Side-chain substitutions in a minibinder against a PIN-like protein

The target was a DUF5615 family PIN-like protein from Bacillaceae.

Target sequence: MKVLLDENITPKVIIYLKRLGHDVESIQSYGLQGISDKEVLELAVREERILITQNGKDFIIQVPPTENAMHHNGLVWLKFHVTKANAEILSVKMNHFFAIESSLRNSIWRVKENLGIFYFQKRYPSPPKELSL

Starting minibinder sequence: QSPAELARAKELAEKLMEAMIEDLASKVAVPGKREAAKQEGMKRMIEILKNAKSKEELEEGLSNMMKEVFVEKNGVPPELLKDHLQKLQDVVLN

Modelled complex:
């Protein structure tokens, strides 16, 4: 999978996902800290990358449920803070998720974690879907 | 919840609702009613943004307004609002 990590996600996720065979860049690795959320989404779209972020609300408003909304390659909204302590397990679970879902095009997924179980919830478009990993 | 959290929720909700009201109005089957539906939606959004005192009140008001203006009054099929209602909830509450 081709992935763009939003700024503020630990660079350890880059390392772990690359080891698992993914093409991963981040706002930090590009040196683009401080660019707008619109610019982040546009970069992800231009490079055909899934955007992973902890700030999903700022991206959801940019892709309203309208026919004229920007097409994107997938948005993954993490509902928890990514730390050095959870970066490896998150990356392993994300890798399993990518093996199940071959394309995230125009879909928005929310990810919750509870007691080591990761709940990948497709929020948009309807109908909803959930994977417990 | 803090006044800053409510103000942020109102800012995000306003941006989202402007797009969603225009979209729902375009789905009104009677072309001559589309502009009136849009203007009513915008007017009600403004009142809700002004008067809501919590994120829960904001989300409930905007959700009810979409259903009342577009489904009940103007016949938009309720299944077409699923993503609109879910996005509003995710942006304001979640």
């Amino acid at each position: 999978m081709k992935v763009l990590l939003d700024e503020n996600i630990t660079p350890k996720v880059i390392i772990y996902l690359k080891r698992l065979g993914h093409d991963v860049e981040s706002i930090q690795s590009y040196g683009l800290q401080g660019i707008s959320d619109k610019e982040v989404l546009e970069l992800a779209v231009r490079e055909e990358r899934i955007l992973i972020t902890q700030n999903g609300k700022d991206f959801i408003i940019q892709v309203p449920p309208t026919e004229n909304a920007m097409h994107h390659n997938g948005l993954v909204w993490l509902k928890f803070h990514v730390t050095k302590a959870n970066a490896e397990i998150l990356s392993v679970k994300m890798n399993h998720f990518f093996a199940i879902e071959s394309s995230l095009r125009n879909s928005i997924w929310r990810v919750k974690e509870n007691l080591g179980i990761f709940y990948f919830q497709k929020r948009y478009p309807s109908p909803p879907k959930e994977l417990s990993l | 919840q803090s006044p800053a959290e409510l103000a942020r929720a109102k800012e995000l909700a306003e941006k989202l609702m402007e797009a969603m009201i225009e979209d729902l109005a375009s789905k009104v089957a009677v072309p001559g009613k589309r502009e009136a539906a849009k203007q009513e939606g915008m007017k009600r959004m403004i009142e809700i943004l002004k008067n809501a005192k919590s994120k829960e009140e904001l989300e409930e008001g905007l959700s009810n307004m979409m259903k009342e203006v577009f489904v009940e009054k103007n016949g938009v099929p309720p299944e077409l609002l699923k993503d609109h209602l879910q996005k509003l909830q995710d942006v304001v509450l979640n």

All structures and effects on binding described here were computed, not measured.

The first variant, Asp83→Trp/Val92→Ile in binder helix 4, was computed to be unfavorable. Asp83 had hydrogen-bonded to both the backbone and side chain of target Ser126. Tryptophan lay against target Tyr124, Pro125 and Ser126, but lost both bonds and the contact with target Pro65. Position 92 only grazed target Lys57 either way. The lost bonds were a plausible cause, although the substitutions were not tested separately. The starting sequence remained the working design.

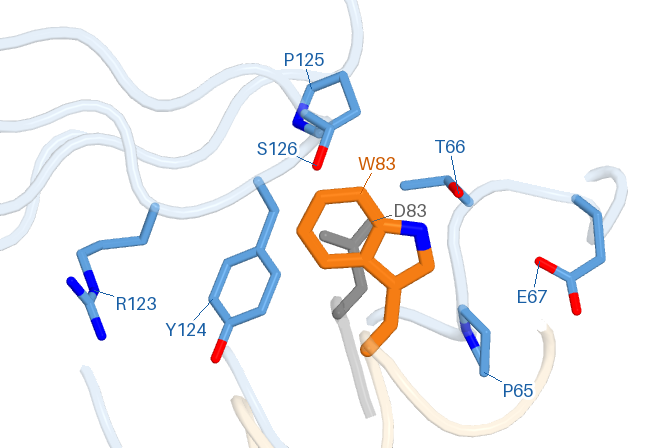
Asp83→Trp near target Pro65, Tyr124, Pro125 and Ser126, with the old side chain in gray, the new one in orange and target residues in blue. The close-ups each come from a single predicted structure, whose polar contacts are dashed; the text follows the consensus of the predictions, so the two can differ.

Val30→Asp, in a binder loop, was computed to be neutral. Neither side chain made lasting contact with the target, and the substitution was not kept.

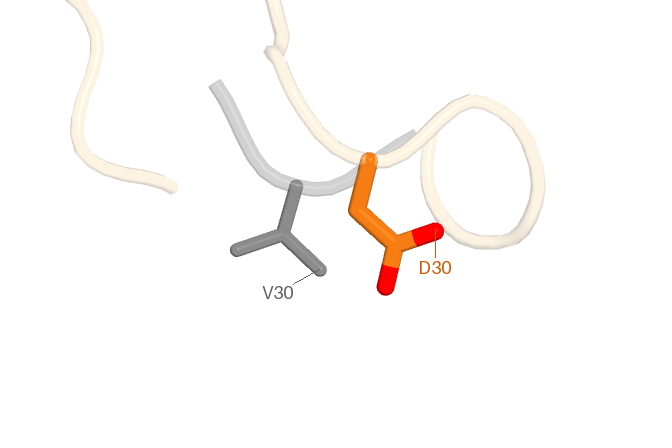
Val30→Asp, with no target residue close enough to be drawn.

For Met20→Tyr/His84→Gln/Val91→Ile, the computed effect was unfavorable. In the working design, Met20 of helix 1 and His84 of helix 4 both rested on target Pro65, while Val91 met target Ile60 and Ile61. The variant could not be placed reliably on the target, so its contacts offered no way to assign blame.

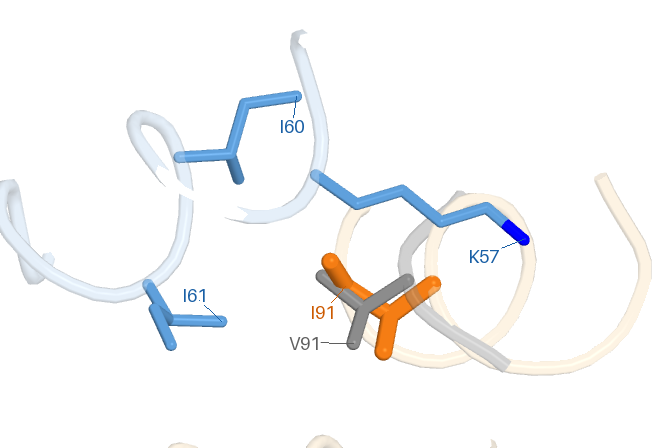
Val91→Ile beside target Lys57, Ile60 and Ile61.

Val91→Ser was computed to be unfavorable. Valine had packed against the two target isoleucines and made a hydrogen bond from its backbone to target Lys57, whereas serine only brushed these three residues. A small polar side chain probably covered this hydrophobic patch poorly.

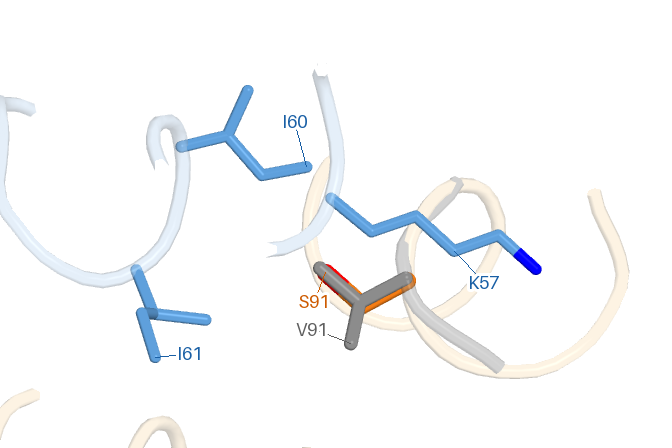
Val91→Ser beside target Lys57, Ile60 and Ile61.

Met20→Gln/Lys87→Arg/Asp90→Glu gave an unfavorable prediction. Gln20 still touched target Pro65. In helix 4, Arg87 kept lysine's hydrogen bond to the backbone of target Val63 and added one to that of Ile60, while Glu90 retained the salt bridges to target Arg110 and Arg123. Both positions, however, lost their hydrogen bonds to target Tyr124. Conserving charge thus did not conserve geometry, though no single substitution could be held responsible.

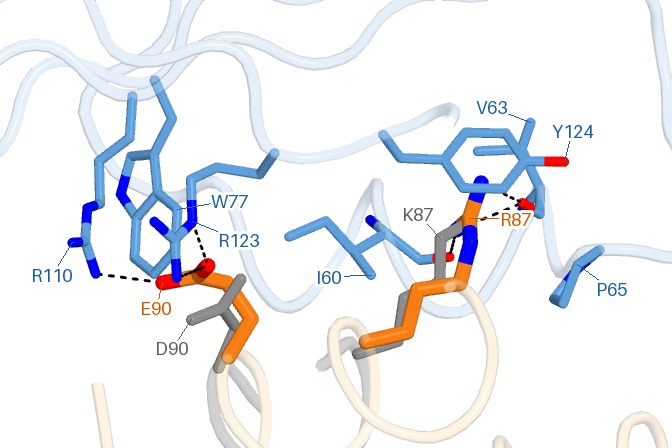
Lys87→Arg/Asp90→Glu among target Ile60, Val63, Arg110, Arg123 and Tyr124.

Ala36→Lys, in binder helix 2, left the prediction essentially unchanged. Neither residue engaged the target steadily, and alanine stayed.

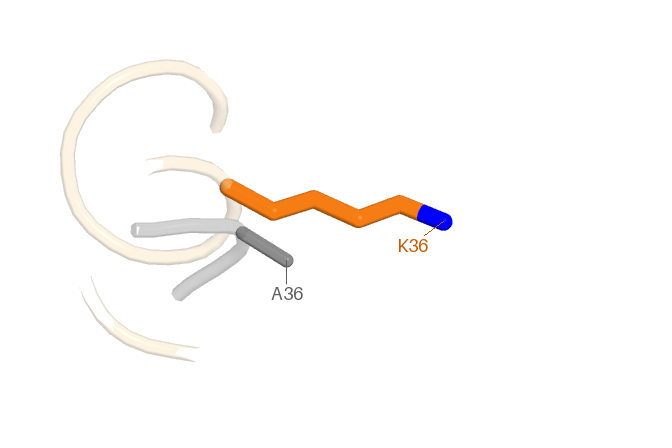
Ala36→Lys, with no target residue near enough to show.

Ala4→Lys, early in binder helix 1, was computed to be neutral. The alanine had no stable partner on the target and the lysine found none, so the working design was still the starting sequence.

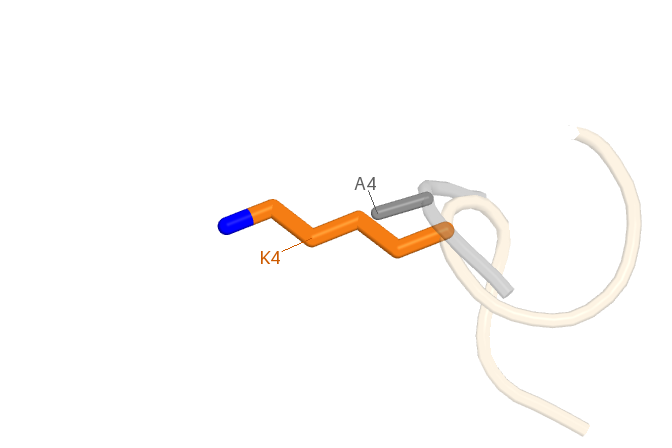
Ala4→Lys, with no target residue within drawing range.

The computed effect of Val91→Tyr was strongly unfavorable. No dependable model of the complex emerged, so the tyrosine's contacts were unknown. Its large ring may not have fitted where valine sat against target Ile60 and Ile61. Together with the serine result, this suggested a site suited to a compact hydrophobic residue.

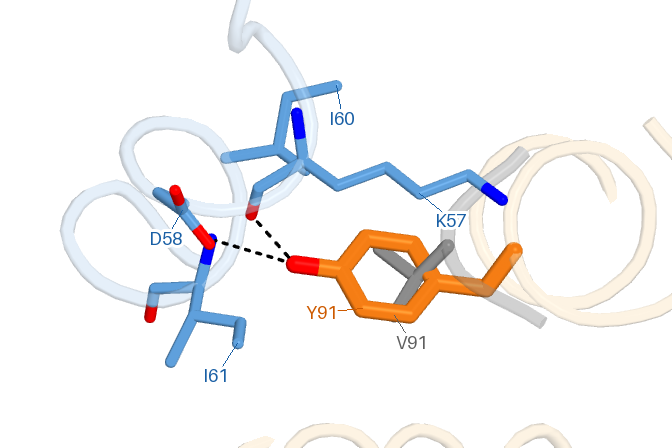
Val91→Tyr beside target Lys57, Asp58, Ile60 and Ile61.

The computed effect of Met20→Ile/Lys87→Tyr was strongly favorable. Tyr87 preserved lysine's packing against target Ile60, Pro65 and Tyr124 and both of its hydrogen bonds, and it added packing against target Val63 and Pro64. Ile20 gave up methionine's contact with target Pro65. Nearby, binder Asp23 and His84 gained hydrogen bonds to the backbones of target Glu67 and Pro65, respectively. Removing a charge from this largely nonpolar surface may have helped, but the credit belonged to the pair. This variant became the working design.

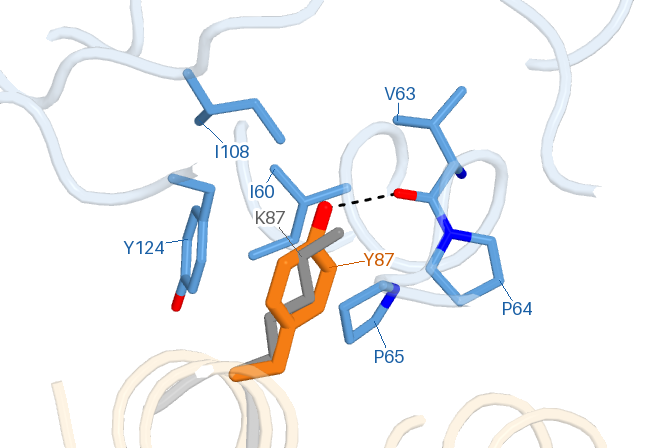
Lys87→Tyr among target Ile60, Val63, Pro64, Pro65 and Tyr124.

Ala19→Pro/Asp83→Gln/Tyr87→Ala was computed to be favorable. Pro19, in helix 1, rested on target Pro64 as alanine had. Gln83 bonded to the backbone of target Ser126 but no longer to its side chain. Ala87 still touched target Pro65 and Tyr124, while losing Ile60, Val63 and Pro64. Elsewhere, binder Leu12 gained contact with target Ile61, and binder Gln86 bonded to the backbone of target Arg123. Since the substituted positions mostly lost contacts, they did not readily explain the gain. All three substitutions were carried forward.

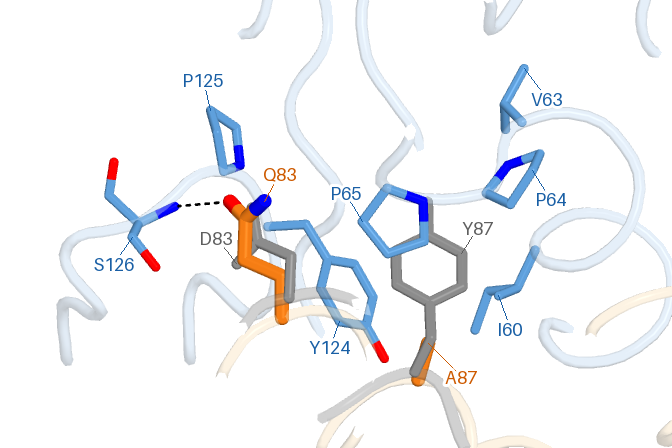
Asp83→Gln/Tyr87→Ala near target Ile60, Pro64, Pro65, Tyr124 and Ser126.

For Ala87→Phe, the prediction was unfavorable. The ring added contacts with target Pro64 and Ile108, but binder Gln86 lost its hold on target Tyr124, and binder Asp90 no longer touched target Trp77. Phenylalanine may have disturbed its neighbors, and it lacked the hydroxyl with which tyrosine could bond to the target backbone. The working design kept Ala87.

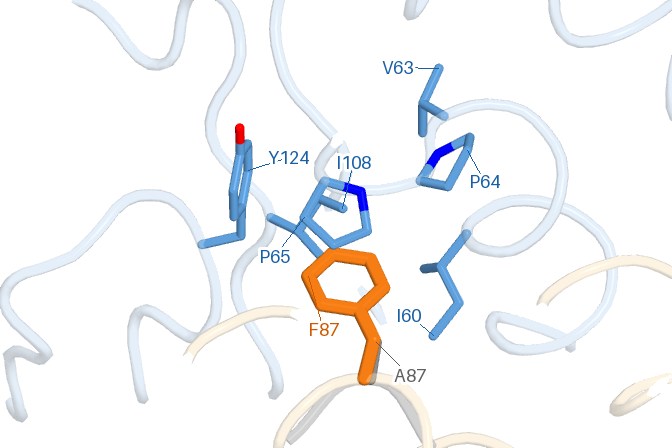
Ala87→Phe among target Pro64, Pro65, Ile108 and Tyr124.

Gln83→Asp, a return to the starting residue, was computed to be favorable. Aspartate again bonded to both the backbone and side chain of target Ser126, and it packed against target Tyr124 and Pro125 as well as Pro65. Binder Gln86 and Ala87 lost some hydrogen bonds, but the fit of the short carboxylate to this loop apparently outweighed that. Asp83 joined Pro19, Ile20 and Ala87 in the working design.

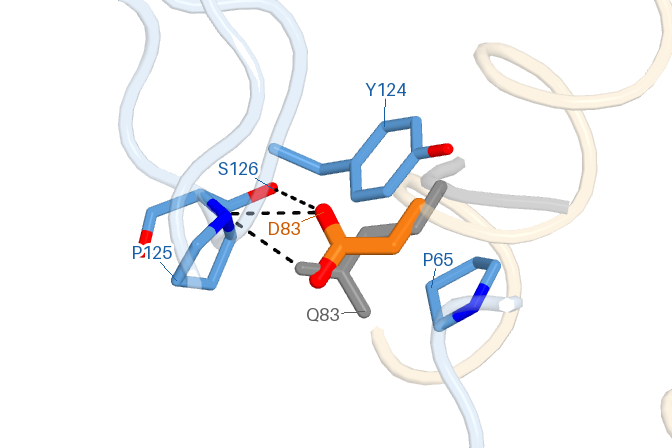
Gln83→Asp near target Pro65, Tyr124, Pro125 and Ser126.

Ser26→Pro/Asp90→Ala made no appreciable computed difference. Position 26, in helix 1, had no persistent target contact either way. Ala90 gave up the salt bridges to target Arg110 and Arg123 and nearly all contact with target Trp77. Meanwhile, binder Asn94 gained hydrogen bonds to target Lys57 and Arg110, and binder Leu16 reached target Pro64. These gains may have compensated, or the salt bridges may have been worth little, as is common when charges are exposed to water. Neither substitution was kept.

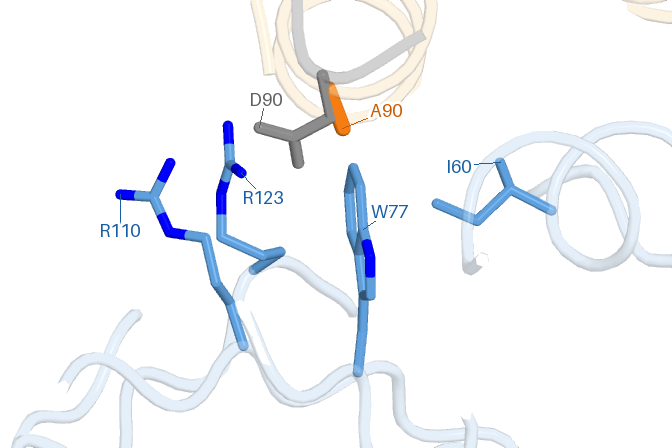
Asp90→Ala near target Ile60, Trp77, Arg110 and Arg123.

Lys15→Arg/Asp83→Asn/Ala87→Val was computed to be unfavorable. Arg15, in helix 1, still lay on target Ile61, and Val87 touched the same residues as alanine. Asn83 kept both bonds to target Ser126 but lost contact with target Tyr124. Binder His84 also left target Pro65, although binder Asp90 gained contacts with target Tyr124. The lost charge at 83 or the branched valine within a helix might have been costly, but the causes could not be separated.

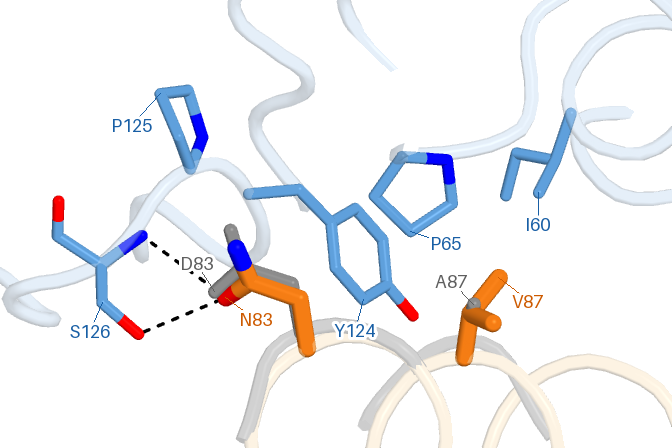
Asp83→Asn/Ala87→Val near target Ile60, Pro65, Tyr124, Pro125 and Ser126.

With Pro19→Leu/Lys27→Glu, both in helix 1, the computed outcome was unfavorable. Leucine maintained the contact with target Pro64. Lys27 had formed a salt bridge with target Glu67, and glutamate instead put two negative charges close together. Repulsion was the likelier explanation, though losing the proline may also have mattered.

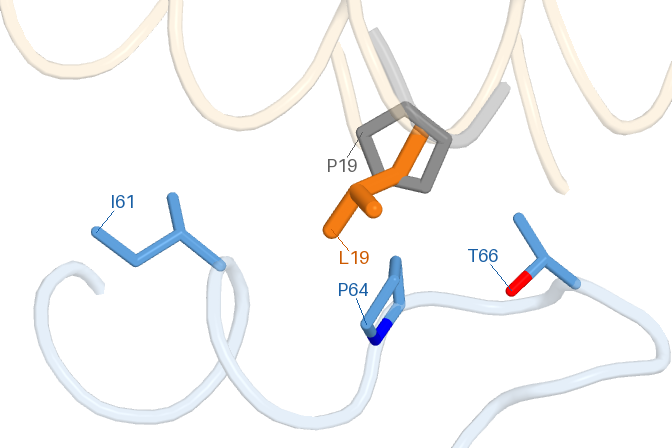
Pro19→Leu near target Ile61, Pro64 and Thr66.

Ile20→Met/Glu72→Lys was computed to be neutral. Isoleucine had only skimmed target Thr66, whereas methionine reached target Pro65. Binder Leu16 gained contact with target Pro64, but binder His84 lost its packing against Pro65, perhaps an even trade. Position 72, in helix 3, made no sustained contact with the target. The pair was not adopted.

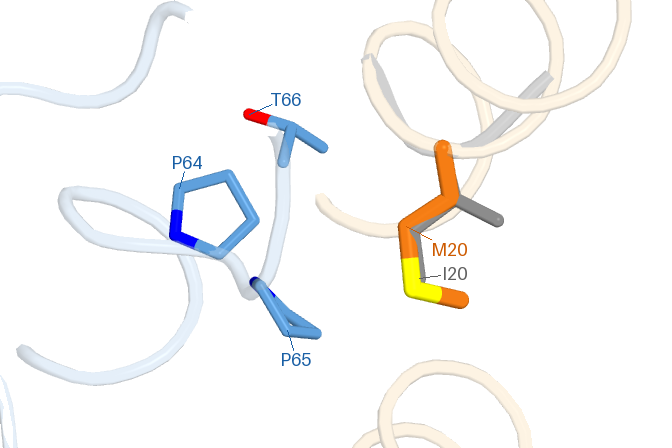
Ile20→Met near target Pro64, Pro65 and Thr66.

The best design overall was therefore the one produced by Gln83→Asp. It differed from the start by Ala19→Pro/Met20→Ile/Lys87→Ala, a combination computed to be strongly favorable, and its interface was predicted with confidence.

Final sequence: QSPAELARAKELAEKLMEPIIEDLASKVAVPGKREAAKQEGMKRMIEILKNAKSKEELEEGLSNMMKEVFVEKNGVPPELLKDHLQALQDVVLN

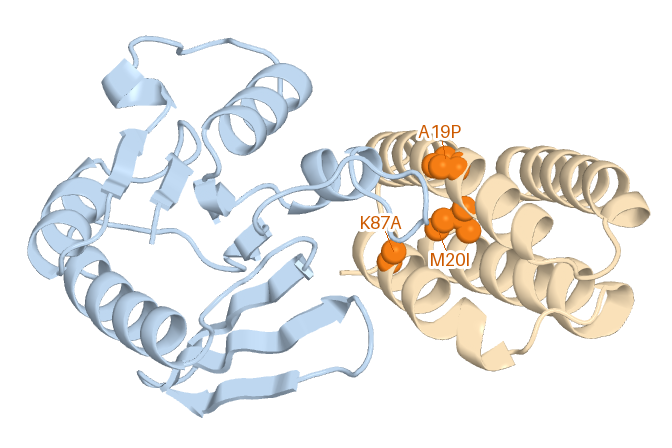
The whole final complex, with the target in pale blue, the binder in pale orange and the side chains that differ from the start as orange spheres.

The predictions favored a binder that met this target with helices 1 and 4. The clearest preferences in helix 4 were a compact hydrophobic valine at 91, against target Ile60 and Ile61, and an aspartate at 83, bonded twice to target Ser126. At 87, alanine was preferred to phenylalanine, while tyrosine had been part of a favorable pair that replaced lysine. Binder His84 and Gln86 added contacts with target Pro65, Arg123 and Tyr124. Binder Asp90 paired with two target arginines, but appeared replaceable in one variant.

In helix 1, Leu12 and Lys15 covered target Ile61, Pro19 met target Pro64, and Asp23 bonded to the backbone of target Glu67. Binder Arg8 and Lys27 supplied positive charges for target Asp58 and Glu67, although none of these helix 1 positions was tested alone. The predictions argued against serine or tyrosine at 91, glutamine at 83 and phenylalanine at 87 and, less certainly, against tryptophan at 83 or a negative charge at 27. Single substitutions away from the interface brought no predicted benefit.